# Side-chain substitutions in a minibinder against ThiS

A tryptophan in a loop is the only aromatic residue at this site on ThiS, a bacterial thiamine biosynthesis protein. The site also includes strands rich in valine and alanine, along with several charged residues.

Target sequence: MKVVVNDETVEIDDQMTVAGLLESLGFPEKGIAVAVRGERSDGKYDDWSVIPRSQWNIALNDGAKVEVVTAVQGG

Starting minibinder, 89 residues: SEEEEKQEKLVEKYPDVMEEYDRAAEEVMKDFSPEQIKEAKEIERSFRKNFLEEFVEAVEESEKEGLEFAKEQIQYMKIIIDRIVRKSQ

Modelled complex:
Amino acid sequence: MKVVVNDETVEIDDQMTVAGLLESLGFPEKGIAVAVRGERSDGKYDDWSVIPRSQWNIALNDGAKVEVVTAVQGG
Amino acid sequence: SEEEEKQEKLVEKYPDVMEEYDRAAEEVMKDFSPEQIKEAKEIERSFRKNFLEEFVEAVEESEKEGLEFAKEQIQYMKIIIDRIVRKSQ
């Protein structure tokens, strides 16, 4: 399936979780925040949800948009 | 609910943390249009819910580490709101 991470389309396995996505892209487990917005069947997008670390085992859906931010800017 | 009561007690115990949180949210939104503020508040609402749940857990382990966690999370809130809202134009 395909998801958009920080404006880049990434092809991932159908059962990939937020945690799996972050690991595959080389993001650290600490010092980051993650928000996800799912695509609806009518082509519109859900509201952004900030996903806490305790819920990173949640599976991603096809067409989801993901924003990953780090606390260290330019660091 | 029991979770809401824990969060309310935490907010009452550390009002300076919540003041810092609210000021940071206001600061990140200060130059936003009304439409951008609407989106930013939706993101902030989601962030606040998760922040309070994790703040309770962090303070239960250690007050010092819980306060450090809160300061770090306030930085993440500003960054993620700014990034998402700017991309939405």

The binder met the target with helices 3 and 4, and each variant was compared with the current lead, initially the starting design. All structures and effects on binding were computed, and none was tested by experiment.

## Variant 1

Helix 3 received tyrosine in place of Glu39, tryptophan in place of Glu42 and leucine in place of Glu54. Glu42 lay near the like-charged target Asp47. Glu39 grazed target Arg37 and Trp48, and Glu54 grazed target Pro52, Arg53 and Ser54.

When these substitutions were made, predicted binding went down. No reliable bound arrangement emerged, and the loss could not be assigned to any one change.

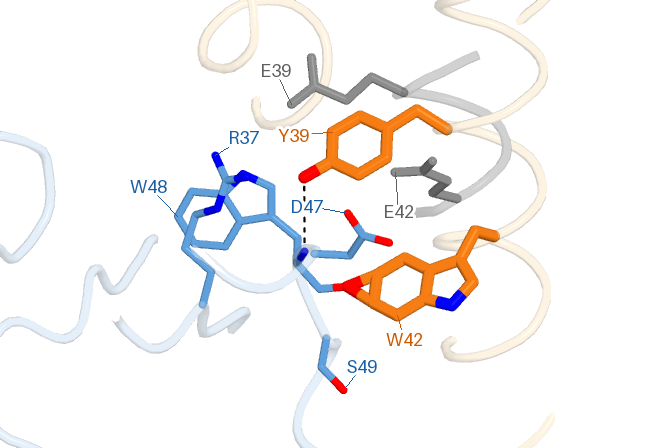
Tryptophan in place of Glu42 and tyrosine in place of Glu39 (old side chains gray, new orange), with target Arg37, Asp47 and Trp48 in blue. Dashes in these pictures mark polar contacts in a single prediction; the description keeps to bonds found in a majority of the models.

## Variant 2

Aspartate was put in place of Asn50, a helix 3 residue that hydrogen-bonded to the backbone of target Val50 and rested against target Pro52.

The change decreased predicted affinity, and the binder could not be placed with confidence. Aspartate lacks the amide's hydrogen-bond donor, and its charge may have been costly beside nonpolar residues. The starting design remained the lead.

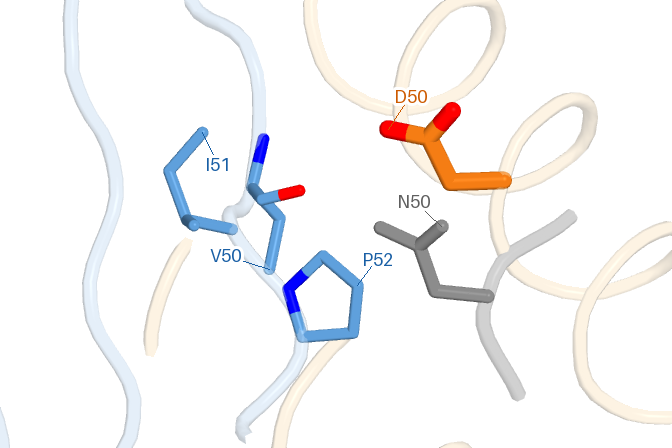
Aspartate in place of Asn50, with target Val50, Ile51 and Pro52.

## Variant 3

Helix 4 received leucine in place of Tyr76. The tyrosine touched target Gly31, Ile32, Ala33 and Ala71, hydrogen-bonding to the backbone of the first two.

Following this substitution, the target was predicted to be bound far better, and the variant became the current lead. Leucine gave up the hydrogen bonds but added target Val69 and Thr70 as neighbors, while binder Glu72 reached target Gly31. In this background, the helix may have settled more favorably against the strands.

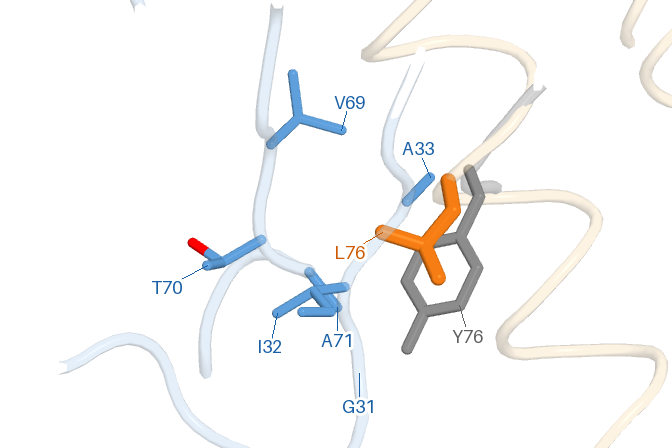
Leucine in place of Tyr76, with target Gly31 to Ala33 and Val69 to Ala71.

## Variant 4

Valine was put in place of Asn50, the binder residue that bonded to the backbone of target Val50 and touched target Pro52.

Relative to the current lead, this variant was predicted to bind better, and it was carried forward. Valine lay against both target residues, and binder Glu53 gained a hydrogen bond to target Ser54. Nonpolar contact apparently suited this patch better than an amide or a charge.

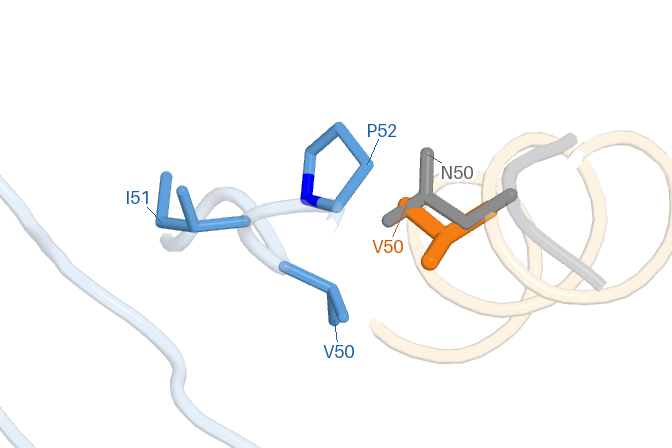
Valine in place of Asn50, with target Val50, Ile51 and Pro52.

## Variant 5

Helix 3 received tyrosine in place of Glu54, which now touched target Pro52 and Arg53 and hydrogen-bonded to the arginine's backbone.

With this substitution, predicted binding went down, so glutamate stayed. Tyrosine made the same contacts, although binder Glu72 left target Gly31. Losing a negative charge near the arginine may have mattered, but the contacts gave no clear explanation.

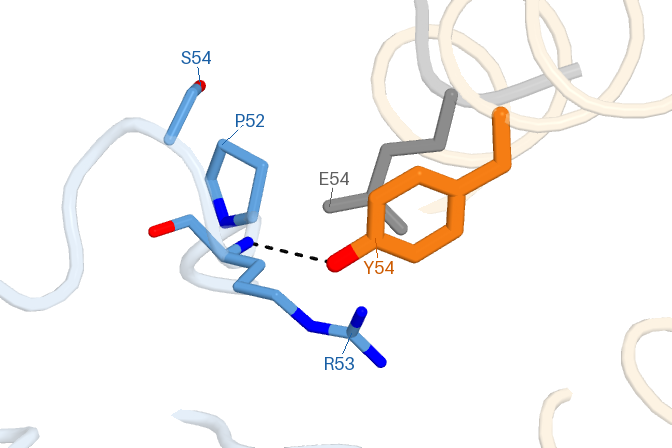
Tyrosine in place of Glu54, with target Pro52, Arg53 and Ser54.

## Variant 6

Alanine was put in place of Ser46 in helix 3. The serine touched target Val50 and hydrogen-bonded to its backbone.

The change decreased computed affinity and was set aside. Alanine still touched the valine, but it had no hydroxyl for the backbone bond, a likely cause of the loss. The bond from binder Glu53 to target Ser54 also disappeared.

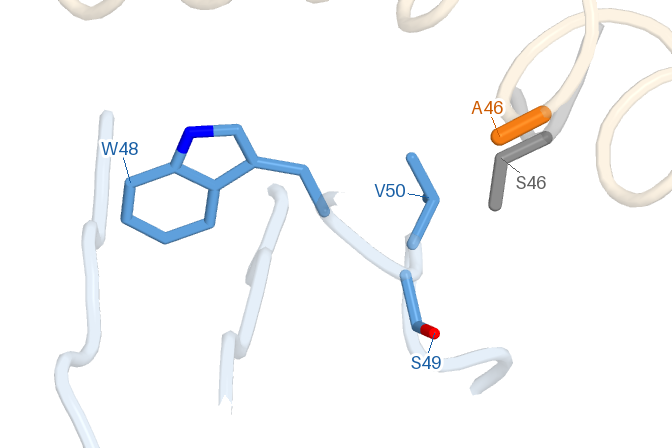
Alanine in place of Ser46, with target Trp48, Ser49 and Val50.

## Variant 7

This variant combined lysine in place of Glu42, alanine in place of Glu53 and methionine in place of Ile80. Glu42 lay near target Asp47, Glu53 bonded to target Ser54, and Ile80, in helix 4, covered target Ala33, Val34, Ala35 and Val69.

Following these substitutions, the target was expected to be bound better, and all three entered the current lead. Lys42 formed a salt bridge with Asp47, and Met80 kept the isoleucine's partners. Ala53 made no lasting contact, and binder Arg83 lost a salt bridge to target Glu67. Turning repulsion into attraction plausibly helped, as might methionine's flexibility, but neither was tested alone.

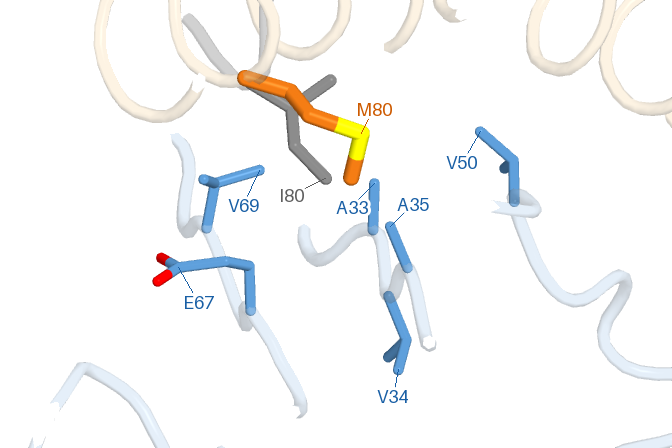
Methionine in place of Ile80, with target Ala33, Val34, Ala35 and Val69.

## Variant 8

The binder received valine in place of Ile43, tryptophan in place of Phe47 and valine in place of Ile84. In helix 3, Ile43 grazed target Trp48 and Val50, and Phe47 rested on that valine. In helix 4, Ile84 touched target Trp48 and Glu67.

Relative to the current lead, the combination was predicted to bind worse and was dropped. Val43 met Trp48, Trp47 added target Ala33, Val84 kept both partners, and binder Met80 reached Glu67. These contacts did not explain the decline.

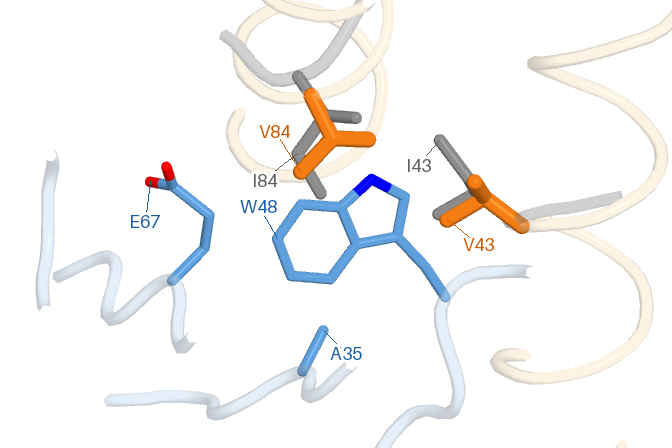
Valine in place of both Ile84 and Ile43, with target Ala35, Trp48 and Glu67.

## Variant 9

Valine alone was put in place of Phe47, whose ring lay against target Val50.

With this substitution, modeled binding went down, and phenylalanine stayed. Valine reached the same target residue, but its short, branched side chain may have filled the space less well or favored the helix less.

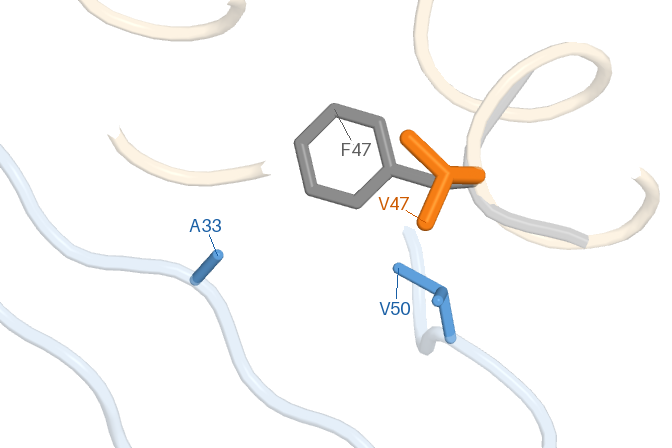
Valine in place of Phe47, with target Ala33 and Val50.

## Variant 10

Helix 4 received alanine in place of Leu76, which spanned target Gly31 to Ala33 and Val69 to Ala71.

The change left predicted affinity about the same, and leucine stayed. Alanine only brushed the target, and binder Arg83 lost its packing against target Val69. New contacts may have compensated: binder Phe47 reached target Ala33, while binder Glu54 and Glu68 formed salt bridges with target Arg53 and Lys30, respectively.

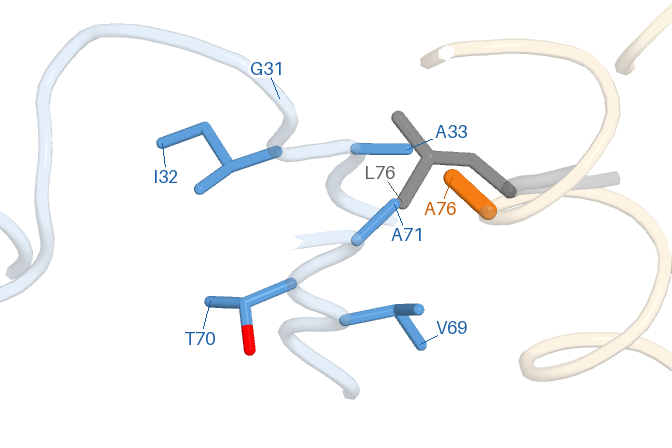
Alanine in place of Leu76, with target Gly31 to Ala33 and Val69 to Ala71.

## Variant 11

Asparagine was next put in place of Leu76, over the same two target segments.

Following this substitution, the target was predicted to be bound about as well as by the current lead, which was retained. Asparagine bonded to the backbone of target Gly31 and Ala71 and touched Ala33, Val69 and Thr70. Those accessible backbone groups probably accommodated a polar side chain.

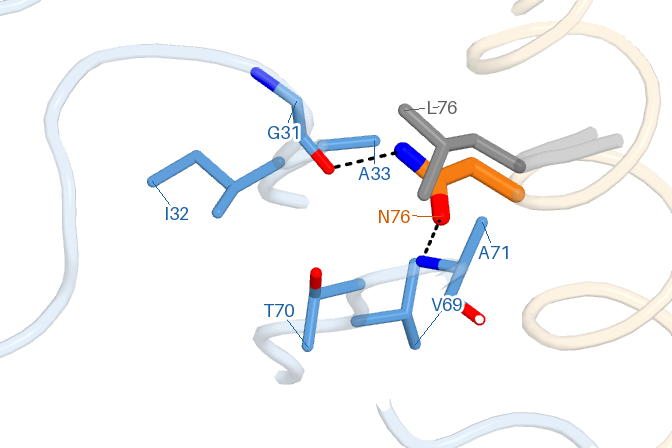
Asparagine in place of Leu76, with target Gly31 to Ala33 and Val69 to Ala71.

## Variant 12

Tyrosine in place of Leu76 returned the starting residue to those segments.

Relative to the current lead, predicted binding was about the same, so leucine remained. Tyrosine reached all of leucine's partners, including target Val69 and Thr70, which it had originally missed, and bonded to the backbone of target Gly31 and Ala71. Leucine's large advantage in variant 3 therefore seemed to depend on the surrounding binder sequence.

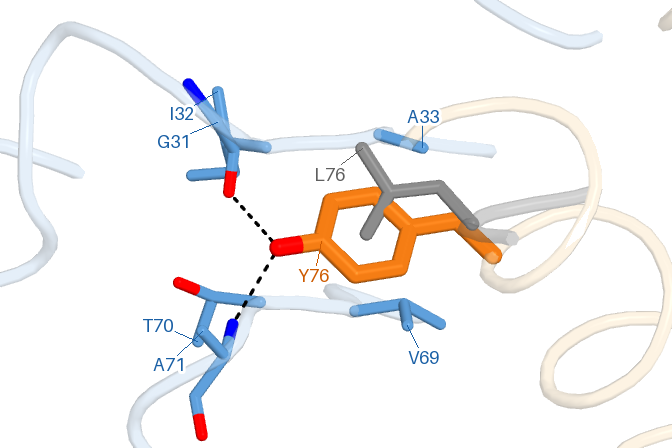
Tyrosine in place of Leu76, with target Gly31 to Ala33 and Val69 to Ala71.

## Variant 13

Helix 4 received arginine in place of Gln73, which made only glancing contact with target Ile32.

With this substitution, computed binding stayed roughly level, and the lead was unchanged. Arginine hydrogen-bonded to the backbone of Ile32, a gain perhaps offset by the cost of restraining a long side chain.

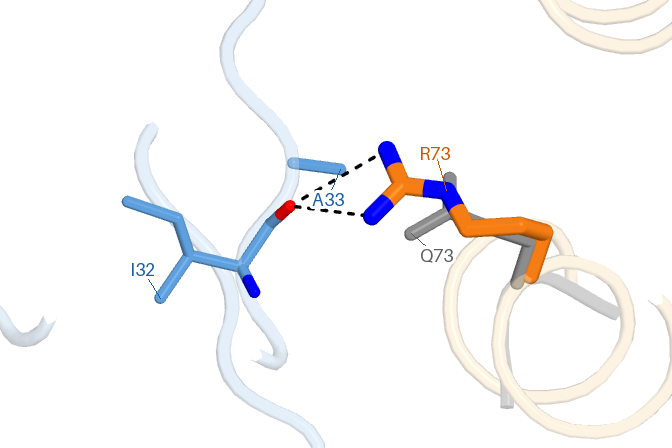
Arginine in place of Gln73, with target Ile32 and Ala33.

## Variant 14

Helix 3 received methionine in place of Ile43, phenylalanine in place of Ser46 and leucine in place of Val50. Ile43 grazed target Trp48 and Val50, Ser46 bonded to that valine's backbone, and binder Val50 touched target Val50 and Pro52.

Together, the changes greatly decreased predicted affinity and were discarded. Met43 and Leu50 lay against their predecessors' partners, but Phe46 only skimmed the loop and could not make serine's bond. Binder Glu54 also lost its contact with target Pro52 and its bond to the Arg53 backbone. The added bulk may have displaced the helix.

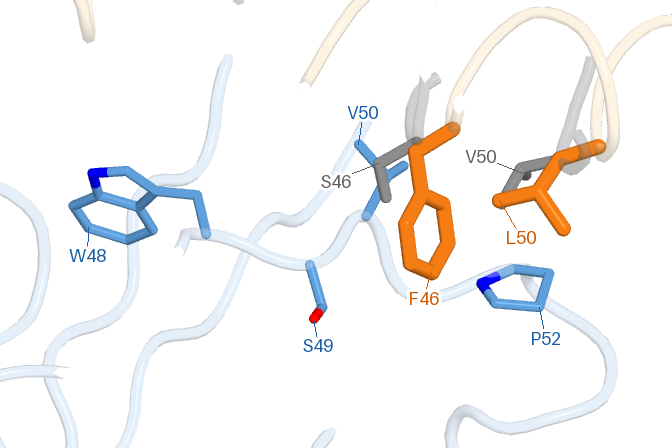
Phenylalanine in place of Ser46 and leucine in place of binder Val50, with target Trp48, Ser49, Val50 and Pro52.

## Variant 15

The binder received valine in place of Phe47, isoleucine in place of Val50 and phenylalanine in place of Met80. The first two old residues touched target Val50, the second also touched target Pro52, and Met80 covered target Ala33 to Ala35 and Val69.

Following these substitutions, the target was predicted to be bound far worse, and the lead stood. All three positions kept their partners, and Phe80 added target Val50. However, binder Ser46 lost its backbone bond, and binder Glu54 and Glu72 parted from target Pro52 and Gly31, respectively. Val47, unfavorable alone, probably contributed, and the larger residues may have shifted the fit.

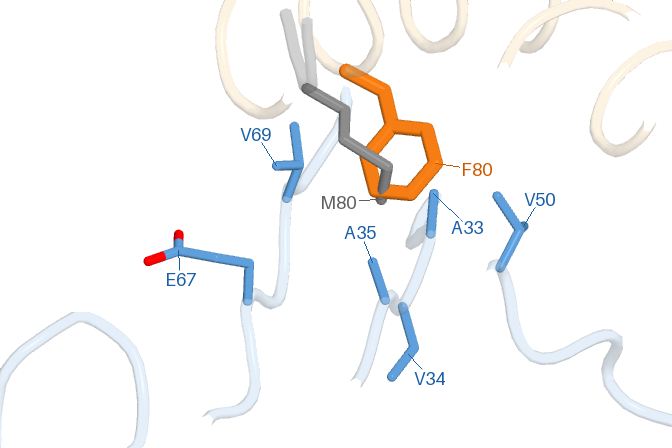
Phenylalanine in place of Met80, with target Ala33 to Ala35, Val50 and Val69.

## Variant 16

Helix 4 received aspartate in place of Glu72, which touched target Gly31 and bonded to its backbone.

The change did not appreciably alter predicted affinity and was not kept. The shorter side chain had no stable target contact, while binder Gln73 bonded to the backbone of target Ile32. The glutamate's contact appeared replaceable.

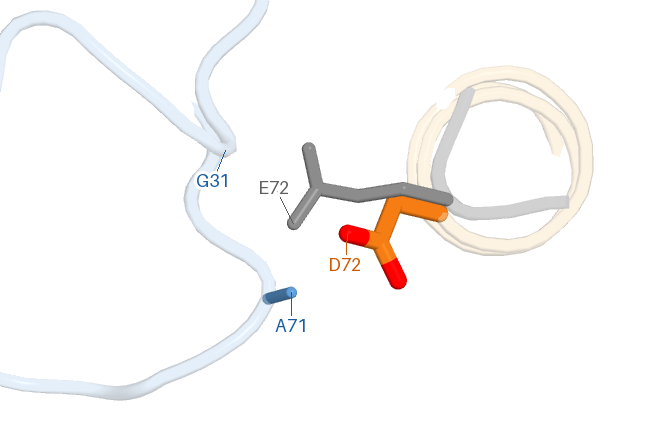
Aspartate in place of Glu72, with target Gly31 and Ala71.

## The final design and the site's preferences

Variant 7 was the overall best, with predicted binding far better than at the start. It carried the substituted residues Lys42, Val50, Ala53, Leu76 and Met80.

Final sequence: SEEEEKQEKLVEKYPDVMEEYDRAAEEVMKDFSPEQIKEAKKIERSFRKVFLAEFVEAVEESEKEGLEFAKEQIQLMKIMIDRIVRKSQ

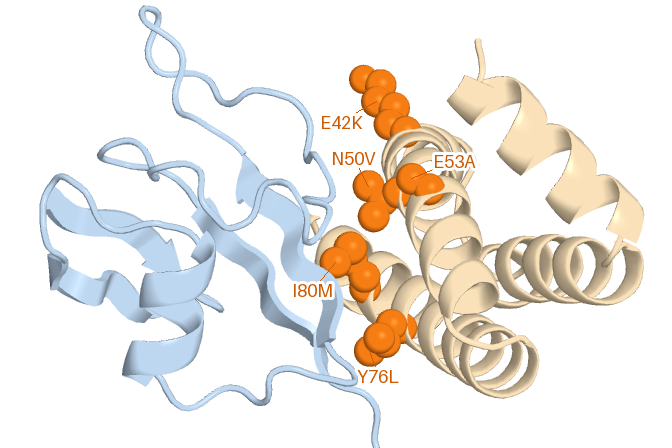
The final complex, with the target pale blue, the binder pale orange and side chains that differ from the start as orange spheres.

On helix 4, the predictions favored a design with nonpolar Ile79 and Met80 over the target's strands and Ile84 against target Trp48. Binder Arg83 bonded to the backbone of target Val68, and Lys87 paired with target Asp7 and Glu67, although none of these binder positions was varied alone. In the final background, position 76 accepted small, polar or aromatic residues, and positions 72 and 73 each tolerated the substitution tried.

On helix 3, the predictions favored a small hydrogen-bonding residue at 46, phenylalanine at 47 and a compact nonpolar residue at 50, all gathered around target Val50. They also favored glutamate at 54 near target Arg53 and, as part of a combination, lysine at 42 opposite target Asp47. They argued against a negative charge at 50, valine at 47, removal of the Ser46 hydroxyl, and several bulkier side chains introduced together along the target's loop.